Side-chain swaps in a nanobody directed at UniProt Q9LMT1

The target is the protein with UniProt accession Q9LMT1.

Target sequence: MLEKESDLTAMEKPNNKHAADSFSSEDLVSPVKKAKKSEEVSGGGEAVAAVGNREAEEDKPSFVSEEKKEFLVEADVAEDKGARHTMEDVWVVLPDASLDFPGTLRCAHFAIYDGHGGRLAAEFAKKHLHLNVLSAGLPRELLDVKVAKKAILEGFRKTDELLLQKSVSGGWQDGATAVCVWILDQKVFVANIGDAKAVLARSSTTNELGNHTEAGNPLKAIVLTREHKAIYPQERSRIQKSGGVISSNGRLQGRLEVSRAFGDRHFKKFGVSATPDIHAFELTERENFMILGCDGLWEVFGPSDAVGFVQKLLKEGLHVSTVSRRLVKEAVKERRCKDNCTAIVIVFKRV

Starting nanobody sequence: QVQLVESGGGLVQAGGSLRLSCAASGSIFSRYAMGWYRQAPGKQRELVAAIYSKGSTRYGDFVKGRFTISRGNAKNTVYLQMNSLSVEDTAVYYCAAEVTVEDSETGFYYTEYYWGQGTQVTVSS

The predicted pose of the binder on its target:
């Protein structure tokens, strides 16, 4: 691996490498206005032209494009109160998330909302966020990454707007962090506010060191999300410009550790935001599975630890429902996680 | 490059105590987890203790309250206080840390474990 790492201060300071997070999402795979090529694909399924389509380049077939790689997505969730008296985590598992917005693009949605100060904000987000994202124009016919990100961003904005109205009328003080996934066709979108985390288990390129089976290859645990805490410089700057005070214990106004969340109505005027980070990536044969987790999971599992745990169970042939339950059981029973613990395991299987 | 340096191992009589330390140097690390594993001859490597970035701790079942993991003031050092040692605790003790690495291919961060060279702990009857 790399001999020298000079990211020492990135953990305690903002990721000065933030460009890596934001720019990796700029794919040029956006569909053109010609929205009909997905229908031709369906109509040509039997005529498949057996990959003949790619000879159009006829240069050097060094990039043979005969492989249209389709994925099955299998996911399940597990949860546990841990040592708390209440459960304030809320989750969504929708392998088919089309709802009343039919279309030709596959649409799947998964989310964890980690409530604080009660579960009312988390329950509100569960009920409204995905619908608001669909209503804001999440693509259902032709995939356009920029349109999808815009719909997600607007969905978060609208959901928080409505939640804050409900909070005033209902006297709610609740807030919730979120980690969310949308899968549109073969593109995965990850959005987050707060300190819940999404981790992708991805095969190495192998760098052709030799012949080895995939069964033997360790998976990289790619951290797809950035935590939003009041002490991190970008977040701190916004809070301080809004008149917020970050105390010596790292909390906004001495109380709120996260800098982004749904709800938390009394803190919105001090710069608490519901604006998500949003990233996207394409599914290839290298993406094996994802783990979404609330902060309780990650208190007792590092990302590589969790990926290794899940990989071992999947190699033993266990169903994803069993894998998710064992992950949370390990966190709570063996590792003594004291917080609410929720995990979603999302497995990508090639067909 | 991240290096983990253990110290504090050695020979001790049964019932005695030892304190191991591990310092991480080089590029640092989200500090998702640091901890100790041990391996006796012919046995699998097993967890002794871990401490996570938010302060949660975890112990192997065989520890039974005898060992305590803690962080040093500099946060790049962890200690393992081992009390009431028995002959079954004889092993090589390895420090391990999960660190954050930038993935040059994707620009995201990933994590991986780094291991120390190990320090021998021998408990005599």
């Amino acid at each position: 691996m790399l001999e020298k790492e000079s990211d020492l201060t990135a953990m305690e300071k903002p990721n000065n490498k933030h460009a890596a997070d934001s720019f990796s999402s700029e794919d040029l795979v956006s569909p053109v206005k010609k929205a009909k090529k997905s229908e031709e694909v369906s109509g040509g399924g039997e005529a498949v032209a057996a990959v003949g389509n790619r000879e159009a380049e006829e240069d050097k077939p060094s990039f043979v494009s005969e492989e249209k790689k389709e994925f099955l997505v299998e996911a399940d969730v597990a949860e546990d109160k841990g040592a708390r008296h209440t459960m304030e985590d809320v989750w969504v598992v929708l392998p088919d998330a089309s709802l009343d917005f039919p279309g030709t693009l596959r649409c799947a949605h998964f989310a964890i909302y980690d409530g604080h100060g009660g579960r009312l904000a988390a329950e509100f987000a569960k009920k409204h966020l995905h619908l608001n994202v669909l209503s804001a124009g999440l693509p259902r016919e032709l995939l356009d990454v920029k349109v999808a990100k815009k719909a997600i961003l607007e969905g978060f904005r609208k959901t928080d707007e409505l939640l804050l109205q409900k909070s005033v009328s209902g006297g709610w003080q609740d807030g919730a962090t979120a980690v969310c996934v949308w899968i549109l066709d073969q593109k995965v979108f990850v959005a987050n506010i707060g300190d819940a985390k999404a981790v992708l288990a991805r095969s190495s390129t192998t760098n052709e060191l030799g012949n080895h089976t995939e069964a033997g290859n360790p998976l990289k645990a790619i951290v797809l999300t950035r935590e939003h805490k009041a002490i991190y410089p970008q977040e701190r700057s916004r809070i301080q410009k809004s008149g917020g005070v970050i105390s010596s214990n790292g909390r906004l106004q001495g109380r709120l550790e996260v800098s982004r969340a749904f709800g938390d109505r009394h803190f919105k005027k001090f710069g608490v935001s519901a604006t998500p980070d949003i990233h996207a990536f394409e599914l290839t044969e290298r993406e094996n599975f994802m783990i979404l987790g609330c902060d309780g999971l990650w208190e007792v599992f590092g990302p590589s630890d969790a990926v290794g745990f899940v990989q071992k169970l999947l190699k033993e042939g266990l169903h994803v429902s069993t894998v998710s339950r064992r992950l949370v059981k390990e966190a709570v029973k063996e590792r003594r996680c004291k917080d609410n613990c929720t995990a979603i395991v999302i497995v990508f299987k090639r067909v | 490059q991240v290096q983990l340096v253990e110290s504090g191992g050695g020979l001790v009589q049964a019932g005695g105590s030892l304190r191991l330390s591990c310092a991480a140097s080089g590029s640092i690390f989200s500090r998702y987890a640091m901890g100790w594993y041990r391996q006796a001859p012919g046995k699998q490597r097993e967890l002794v203790a871990a401490i996570y970035s938010k302060g949660s701790t975890r112990y192997g079942d065989f520890v039974k309250g005898r060992f305590t993991i803690s962080r040093g003031n500099a946060k790049n050092t962890v200690y393992l206080q081992m009390n009431s040692l028995s002959v079954e605790d004889t092993a090589v003790y390895y420090c391990a840390a999960e660190v954050t690495v930038e993935d040059s291919e994707t620009g995201f961060y990933y994590t991986e474990y780094y291991w120390g060279q190990g320090t021998q702990v021998t408990v005599s009857s």

All structures and binding outcomes here are computed predictions, not experimental measurements.

The first candidate has phenylalanine in place of nanobody Ser27, threonine in place of Ile28 and tryptophan in place of Phe108. The first two, in CDR1, have no stable contacts, while Phe108, in CDR3, rests against target Ile222, Leu224 and His279. Predicted affinity falls sharply, and the starting design is kept. In a different pose, the backbones of Phe27 and Thr28 hydrogen-bond to target Asp27, and Trp108 exchanges target His279 for Ala35 and Phe281. The larger ring may fit this patch poorly, although the CDR1 swaps could also be responsible.

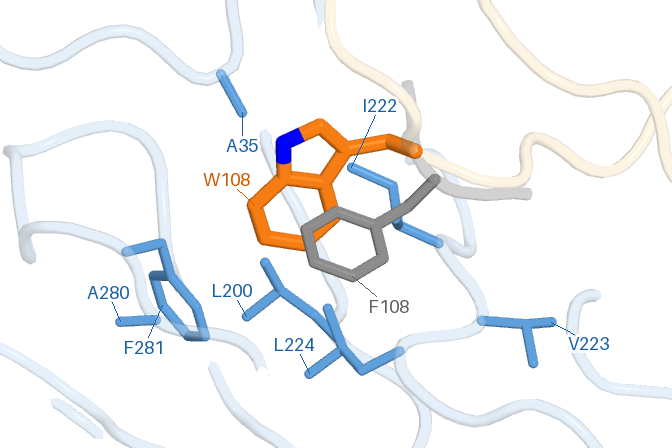
Tryptophan (orange) in place of Phe108 (gray), with target residues including Ile222, Leu224 and Phe281 (blue). These views use one predicted model apiece and draw its polar contacts as dashes; the discussion ignores those that don't recur across predictions.

The next candidate puts threonine in place of Ile28, aspartate in place of Arg31 in CDR1 and glutamate in place of Thr100 in CDR3. Only Arg31 reaches the target, grazing Glu12. The predicted effect is stronger binding, and this becomes the best design so far. The pose shifts, but none of the new residues holds a contact. Added negative charge may suit a site rich in lysine and arginine, though no single swap can be credited.

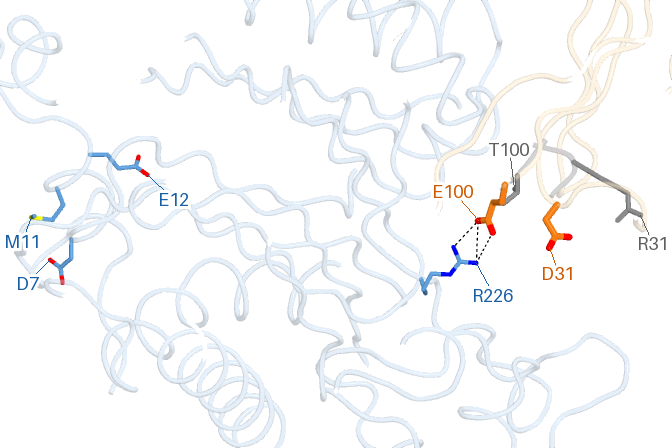
Aspartate in place of Arg31 and glutamate in place of Thr100, with target Glu12 and Arg226.

Serine is then tried in place of both Asp31 and framework Phe62, neither of which engages the target. Modelled binding is far weaker than for the best design so far, and both swaps are dropped. No reliable pose emerges, so contacts cannot explain the loss. Removing an aromatic side chain may unsettle the framework.

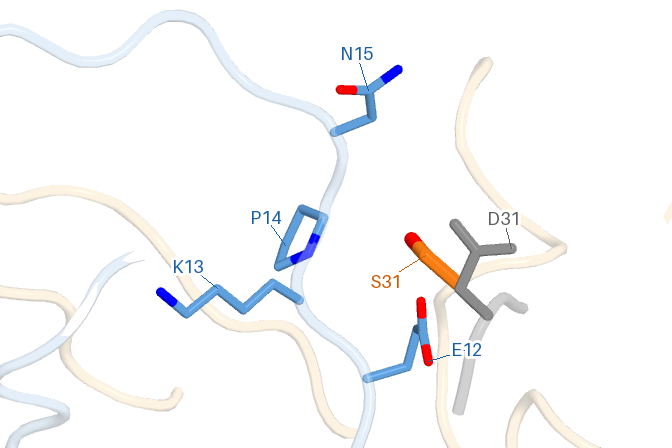
Serine in place of Asp31, with target Glu12, Lys13, Pro14 and Asn15.

Serine in place of Asp31 is next combined with two CDR3 swaps, threonine in place of Val101 and tryptophan in place of Tyr109. Only Tyr109 has a partner, forming a backbone-to-backbone hydrogen bond with target Val223. Predicted affinity stays about the same, and the candidate is set aside. Trp109 keeps that bond and lies against target Val223 and Arg226, while nanobody Tyr110 loses target Ile222. Gain and loss may cancel.

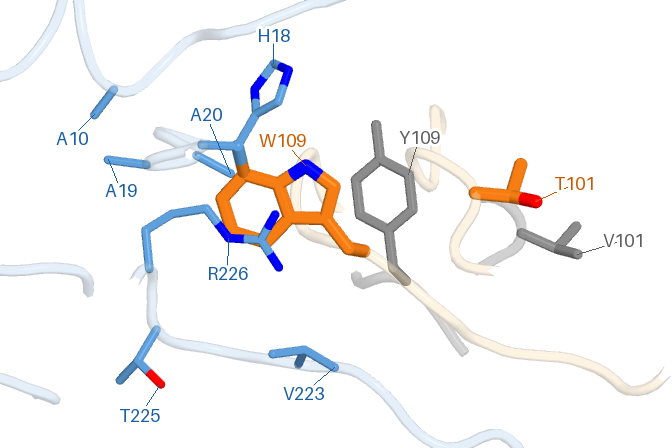
Tryptophan in place of Tyr109 and threonine in place of Val101, with target Val223 and Arg226, the old binder overlaid on the new pose.

Another candidate has phenylalanine in place of Ser27 and serine in place of Asp31, both positions lacking stable contacts. Binding is expected to become much weaker, so neither is kept. The new residues find no partners. Nanobody Glu100 and Tyr109 gain target Lys197 and Arg226, respectively, but Tyr32 leaves target Pro303, and Asp103 and Glu105 lose their salt bridges to target Lys220 and Arg202. These losses plausibly outweigh the gains. Phe27 has now appeared in two large declines, which makes it a suspect.

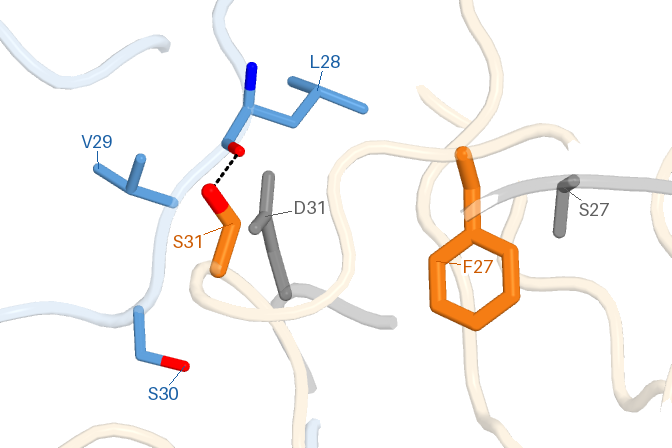
Serine in place of Asp31 and phenylalanine in place of Ser27, with target Leu28, Val29 and Ser30.

Serine then goes in place of both Asp31 and Gly35, CDR1 residues with no lasting hold on the target. Computed binding is far weaker than for the best design so far, which is retained. The pose is too uncertain to assign contacts. Position 35 may have little room for a side chain within the nanobody fold.

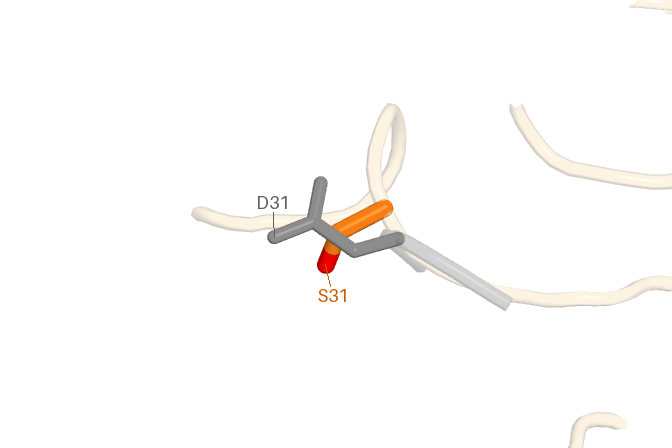
Serine in place of Asp31, with no target residue near enough to draw.

The following candidate has isoleucine back in place of Thr28, serine in place of Asp31, valine in place of Ala50 in CDR2 and glutamate in place of Ser104 in CDR3. None of the outgoing residues contacts the target consistently. Predicted affinity goes up, and all four swaps are carried forward. The pose is different, yet the new residues also lack stable contacts, so the benefit may come indirectly from loop shape or charge. Ser31 is evidently tolerated here, pointing to its companion swaps in the earlier declines.

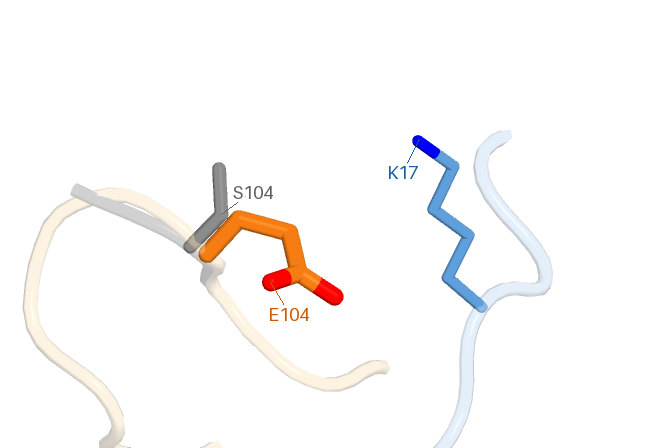
Glutamate in place of Ser104, with target Lys17, the old binder overlaid on the new pose.

Next come glutamate in place of Phe29, a CDR1 residue without a partner, and tryptophan in place of Tyr109, whose backbone bonds to target Val223. Binding is predicted to be neither stronger nor weaker, and the pair is not adopted. Trp109 preserves the bond and meets target Ala19, Ala20 and Arg226, while nanobody Tyr37 reaches target Leu2 and Glu3. Nanobody Tyr110 again loses target Ile222, perhaps offsetting these additions.

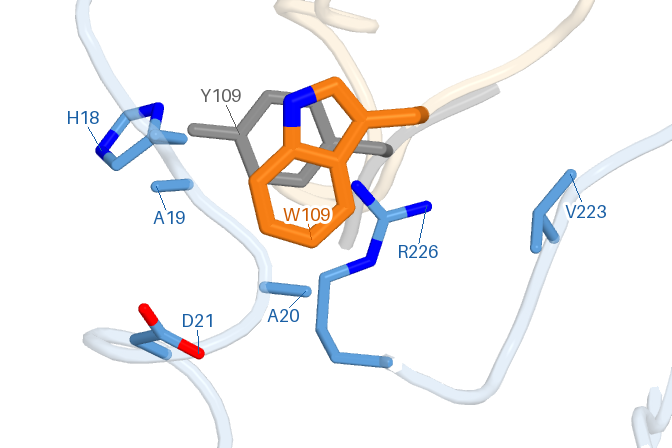
Tryptophan in place of Tyr109, with target Ala19, Ala20, Val223 and Arg226.

Alanine in place of Val50, threonine in place of Val101 and asparagine in place of Gly107 in CDR3 all alter positions without persistent contacts. Predicted binding is about the same as for the best design so far, which stands. Asn107 only brushes target His18, probably too lightly to matter, and the other two remain unengaged.

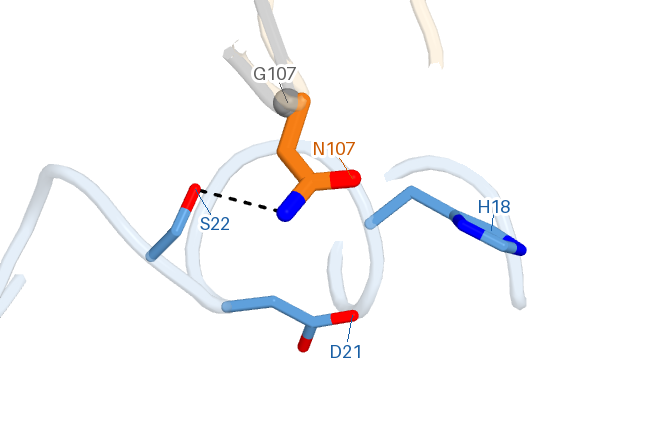
Asparagine in place of Gly107, with target His18, Asp21 and Ser22.

A further candidate has threonine in place of Ile28, alanine in place of Val50 and aspartate in place of Glu104, none of which holds a target contact. Predicted affinity probably goes down, and the swaps are discarded. The replacements form no stable contacts either, but the pose shifts and nanobody Tyr52 loses a hydrogen bond to target Arg335. Any cost therefore seems indirect.

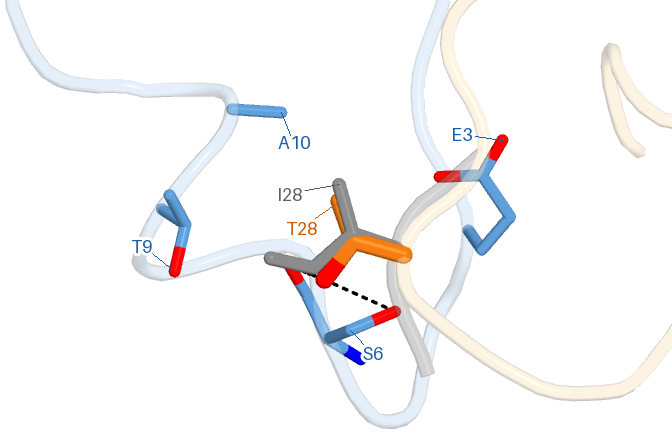
Threonine in place of Ile28, with target Glu3, Ser6 and Thr9, the old binder overlaid on the new pose.

Arginine in place of Ser53 in CDR2 is tried with alanine in place of Val50 and threonine in place of Val101, again at unengaged positions. The expected effect on binding is negligible, and nothing is carried forward. Arg53 touches target Met11 and forms a salt bridge with target Glu227, but sits near the positive target Lys197. Nanobody Lys54 pairs with target Asp195, and Tyr109 meets target Arg226. Repulsion from the target lysine may cancel the new attractions.

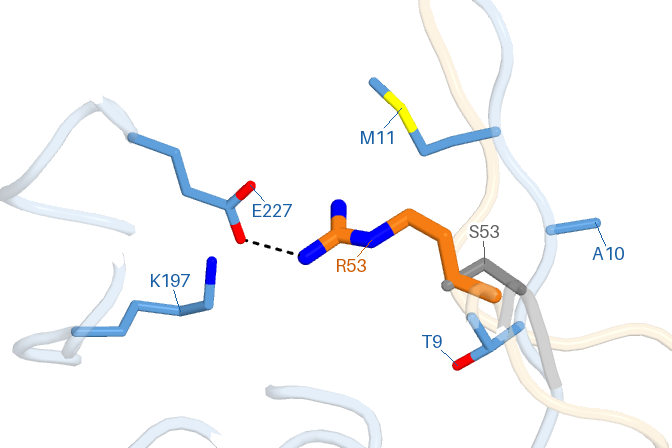
Arginine in place of Ser53, with target Met11, Lys197 and Glu227.

Glutamate in place of Phe29, which has no stable contact, is then tested alone. Modelled binding is slightly stronger than for the best design so far, and the swap is kept. The pose shifts without Glu29 gaining a partner, so its contacts do not explain the gain. A charged side chain may simply suit this loop better than a hydrophobic ring.

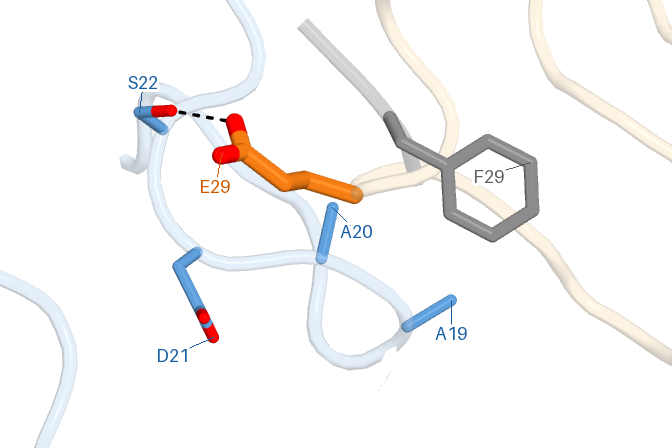
Glutamate in place of Phe29, with target Ala19 to Ser22, the old binder overlaid on the new pose.

Phenylalanine in place of Tyr52 removes a hydroxyl from CDR2. The tyrosine lies against target Glu299, Val300 and Phe301 and hydrogen-bonds to the backbone of that valine. Predicted affinity is essentially unchanged, and tyrosine stays. Phe52 keeps the packing without the bond, while nanobody Arg58 and Glu102 gain target Glu330 and Lys13, respectively. Either the ring matters more than the hydroxyl, or the new contacts compensate.

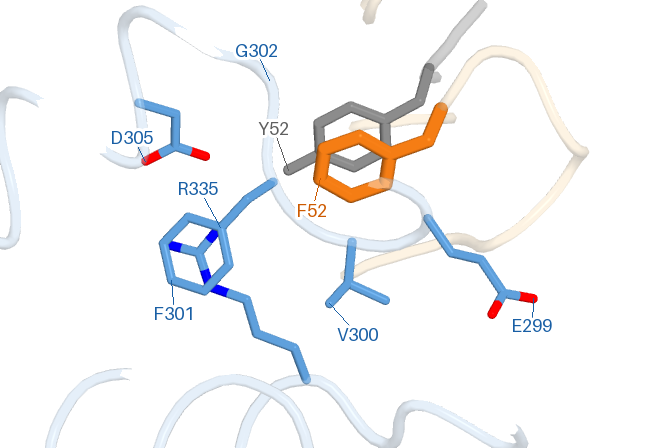
Phenylalanine in place of Tyr52, with target Glu299, Val300 and Phe301.

Phenylalanine returns in place of Glu29, alongside alanine in place of Val50 and threonine in place of Val101. None of the outgoing residues has a regular partner. The predicted effect is slightly weaker binding, and the candidate is dropped. In a different pose, Phe29 just grazes target Leu28. The decline is consistent with undoing the small benefit of Glu29.

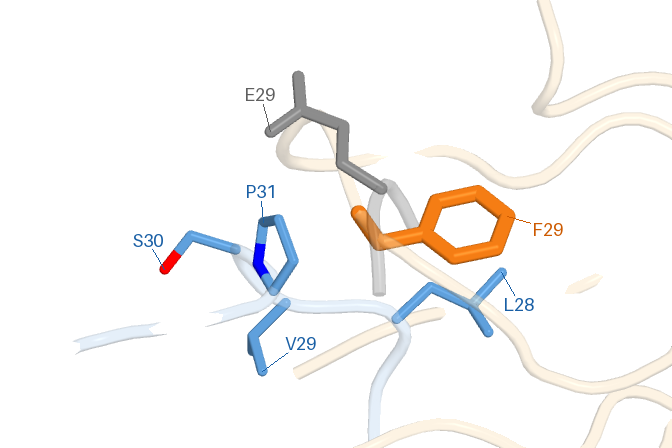
Phenylalanine in place of Glu29, with target Leu28 to Pro31, the old binder overlaid on the new pose.

Phenylalanine in place of Glu29 and threonine in place of Val101 are also combined with tryptophan in place of Tyr109. Only Tyr109 has a contact, its backbone bond to target Val223. Computed binding roughly matches that of the best design so far, which is retained. Trp109 keeps the bond and leans on target Val223 and Arg226, and nanobody Thr106 meets target Arg202. This packing may make up for losing Glu29.

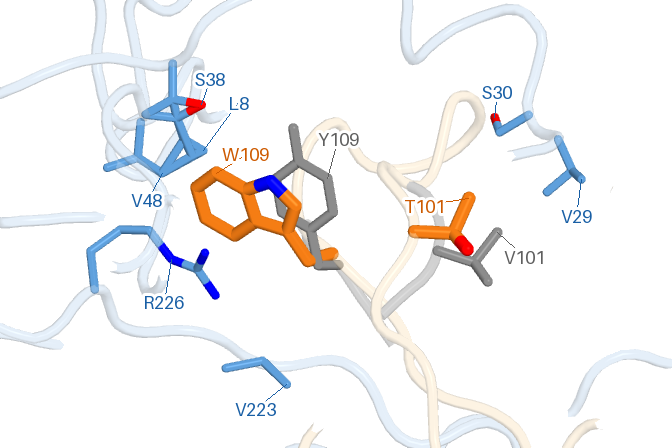
Tryptophan in place of Tyr109 and threonine in place of Val101, with target Val223 and Arg226, the old binder overlaid on the new pose.

The best design overall differs from the start by carrying Glu29, Ser31, Val50, Glu100 and Glu104. It is predicted to bind far more strongly, with a confidently modelled interface.

Final nanobody sequence: QVQLVESGGGLVQAGGSLRLSCAASGSIESSYAMGWYRQAPGKQRELVAVIYSKGSTRYGDFVKGRFTISRGNAKNTVYLQMNSLSVEDTAVYYCAAEVEVEDEETGFYYTEYYWGQGTQVTVSS

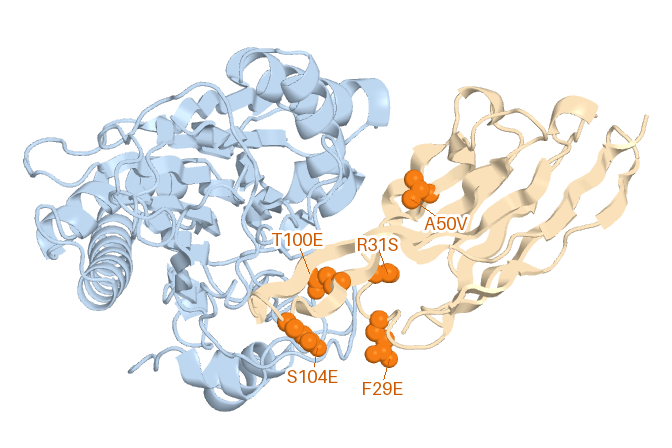
The final complex, with the target pale blue, the nanobody pale orange and side chains that differ from the start as orange spheres.

The predictions favor a binder whose CDR3 runs along the target strand from Lys220 to Val223. Nanobody Tyr109 and Thr111 make backbone bonds to target Val223 and Ala221, which may explain why position 109 also accepts tryptophan. Aromatic Phe108 and Tyr110 cover target Ile222 and its neighbours, and polar Glu98 and Thr111 hydrogen-bond to target Ser304. Acidic side chains suit the surrounding positive charges: Glu100 pairs with target Arg226 in the final model, Asp103 with target Lys220, and Glu105 with target Arg202 and Arg286. Outside CDR3, Tyr32 rests on target Pro303, Lys54 pairs with target Asp295, and either tyrosine or phenylalanine at position 52 covers target Glu299 to Phe301.

The predictions also favor preserving this core while adjusting its periphery, where glutamate at position 29 helps slightly. They disfavor designs carrying Phe27, Trp108, Ser35 or Ser62, although none of these swaps was tested alone. Extra contacts, such as those of Arg53 or Trp109, do not necessarily raise predicted affinity.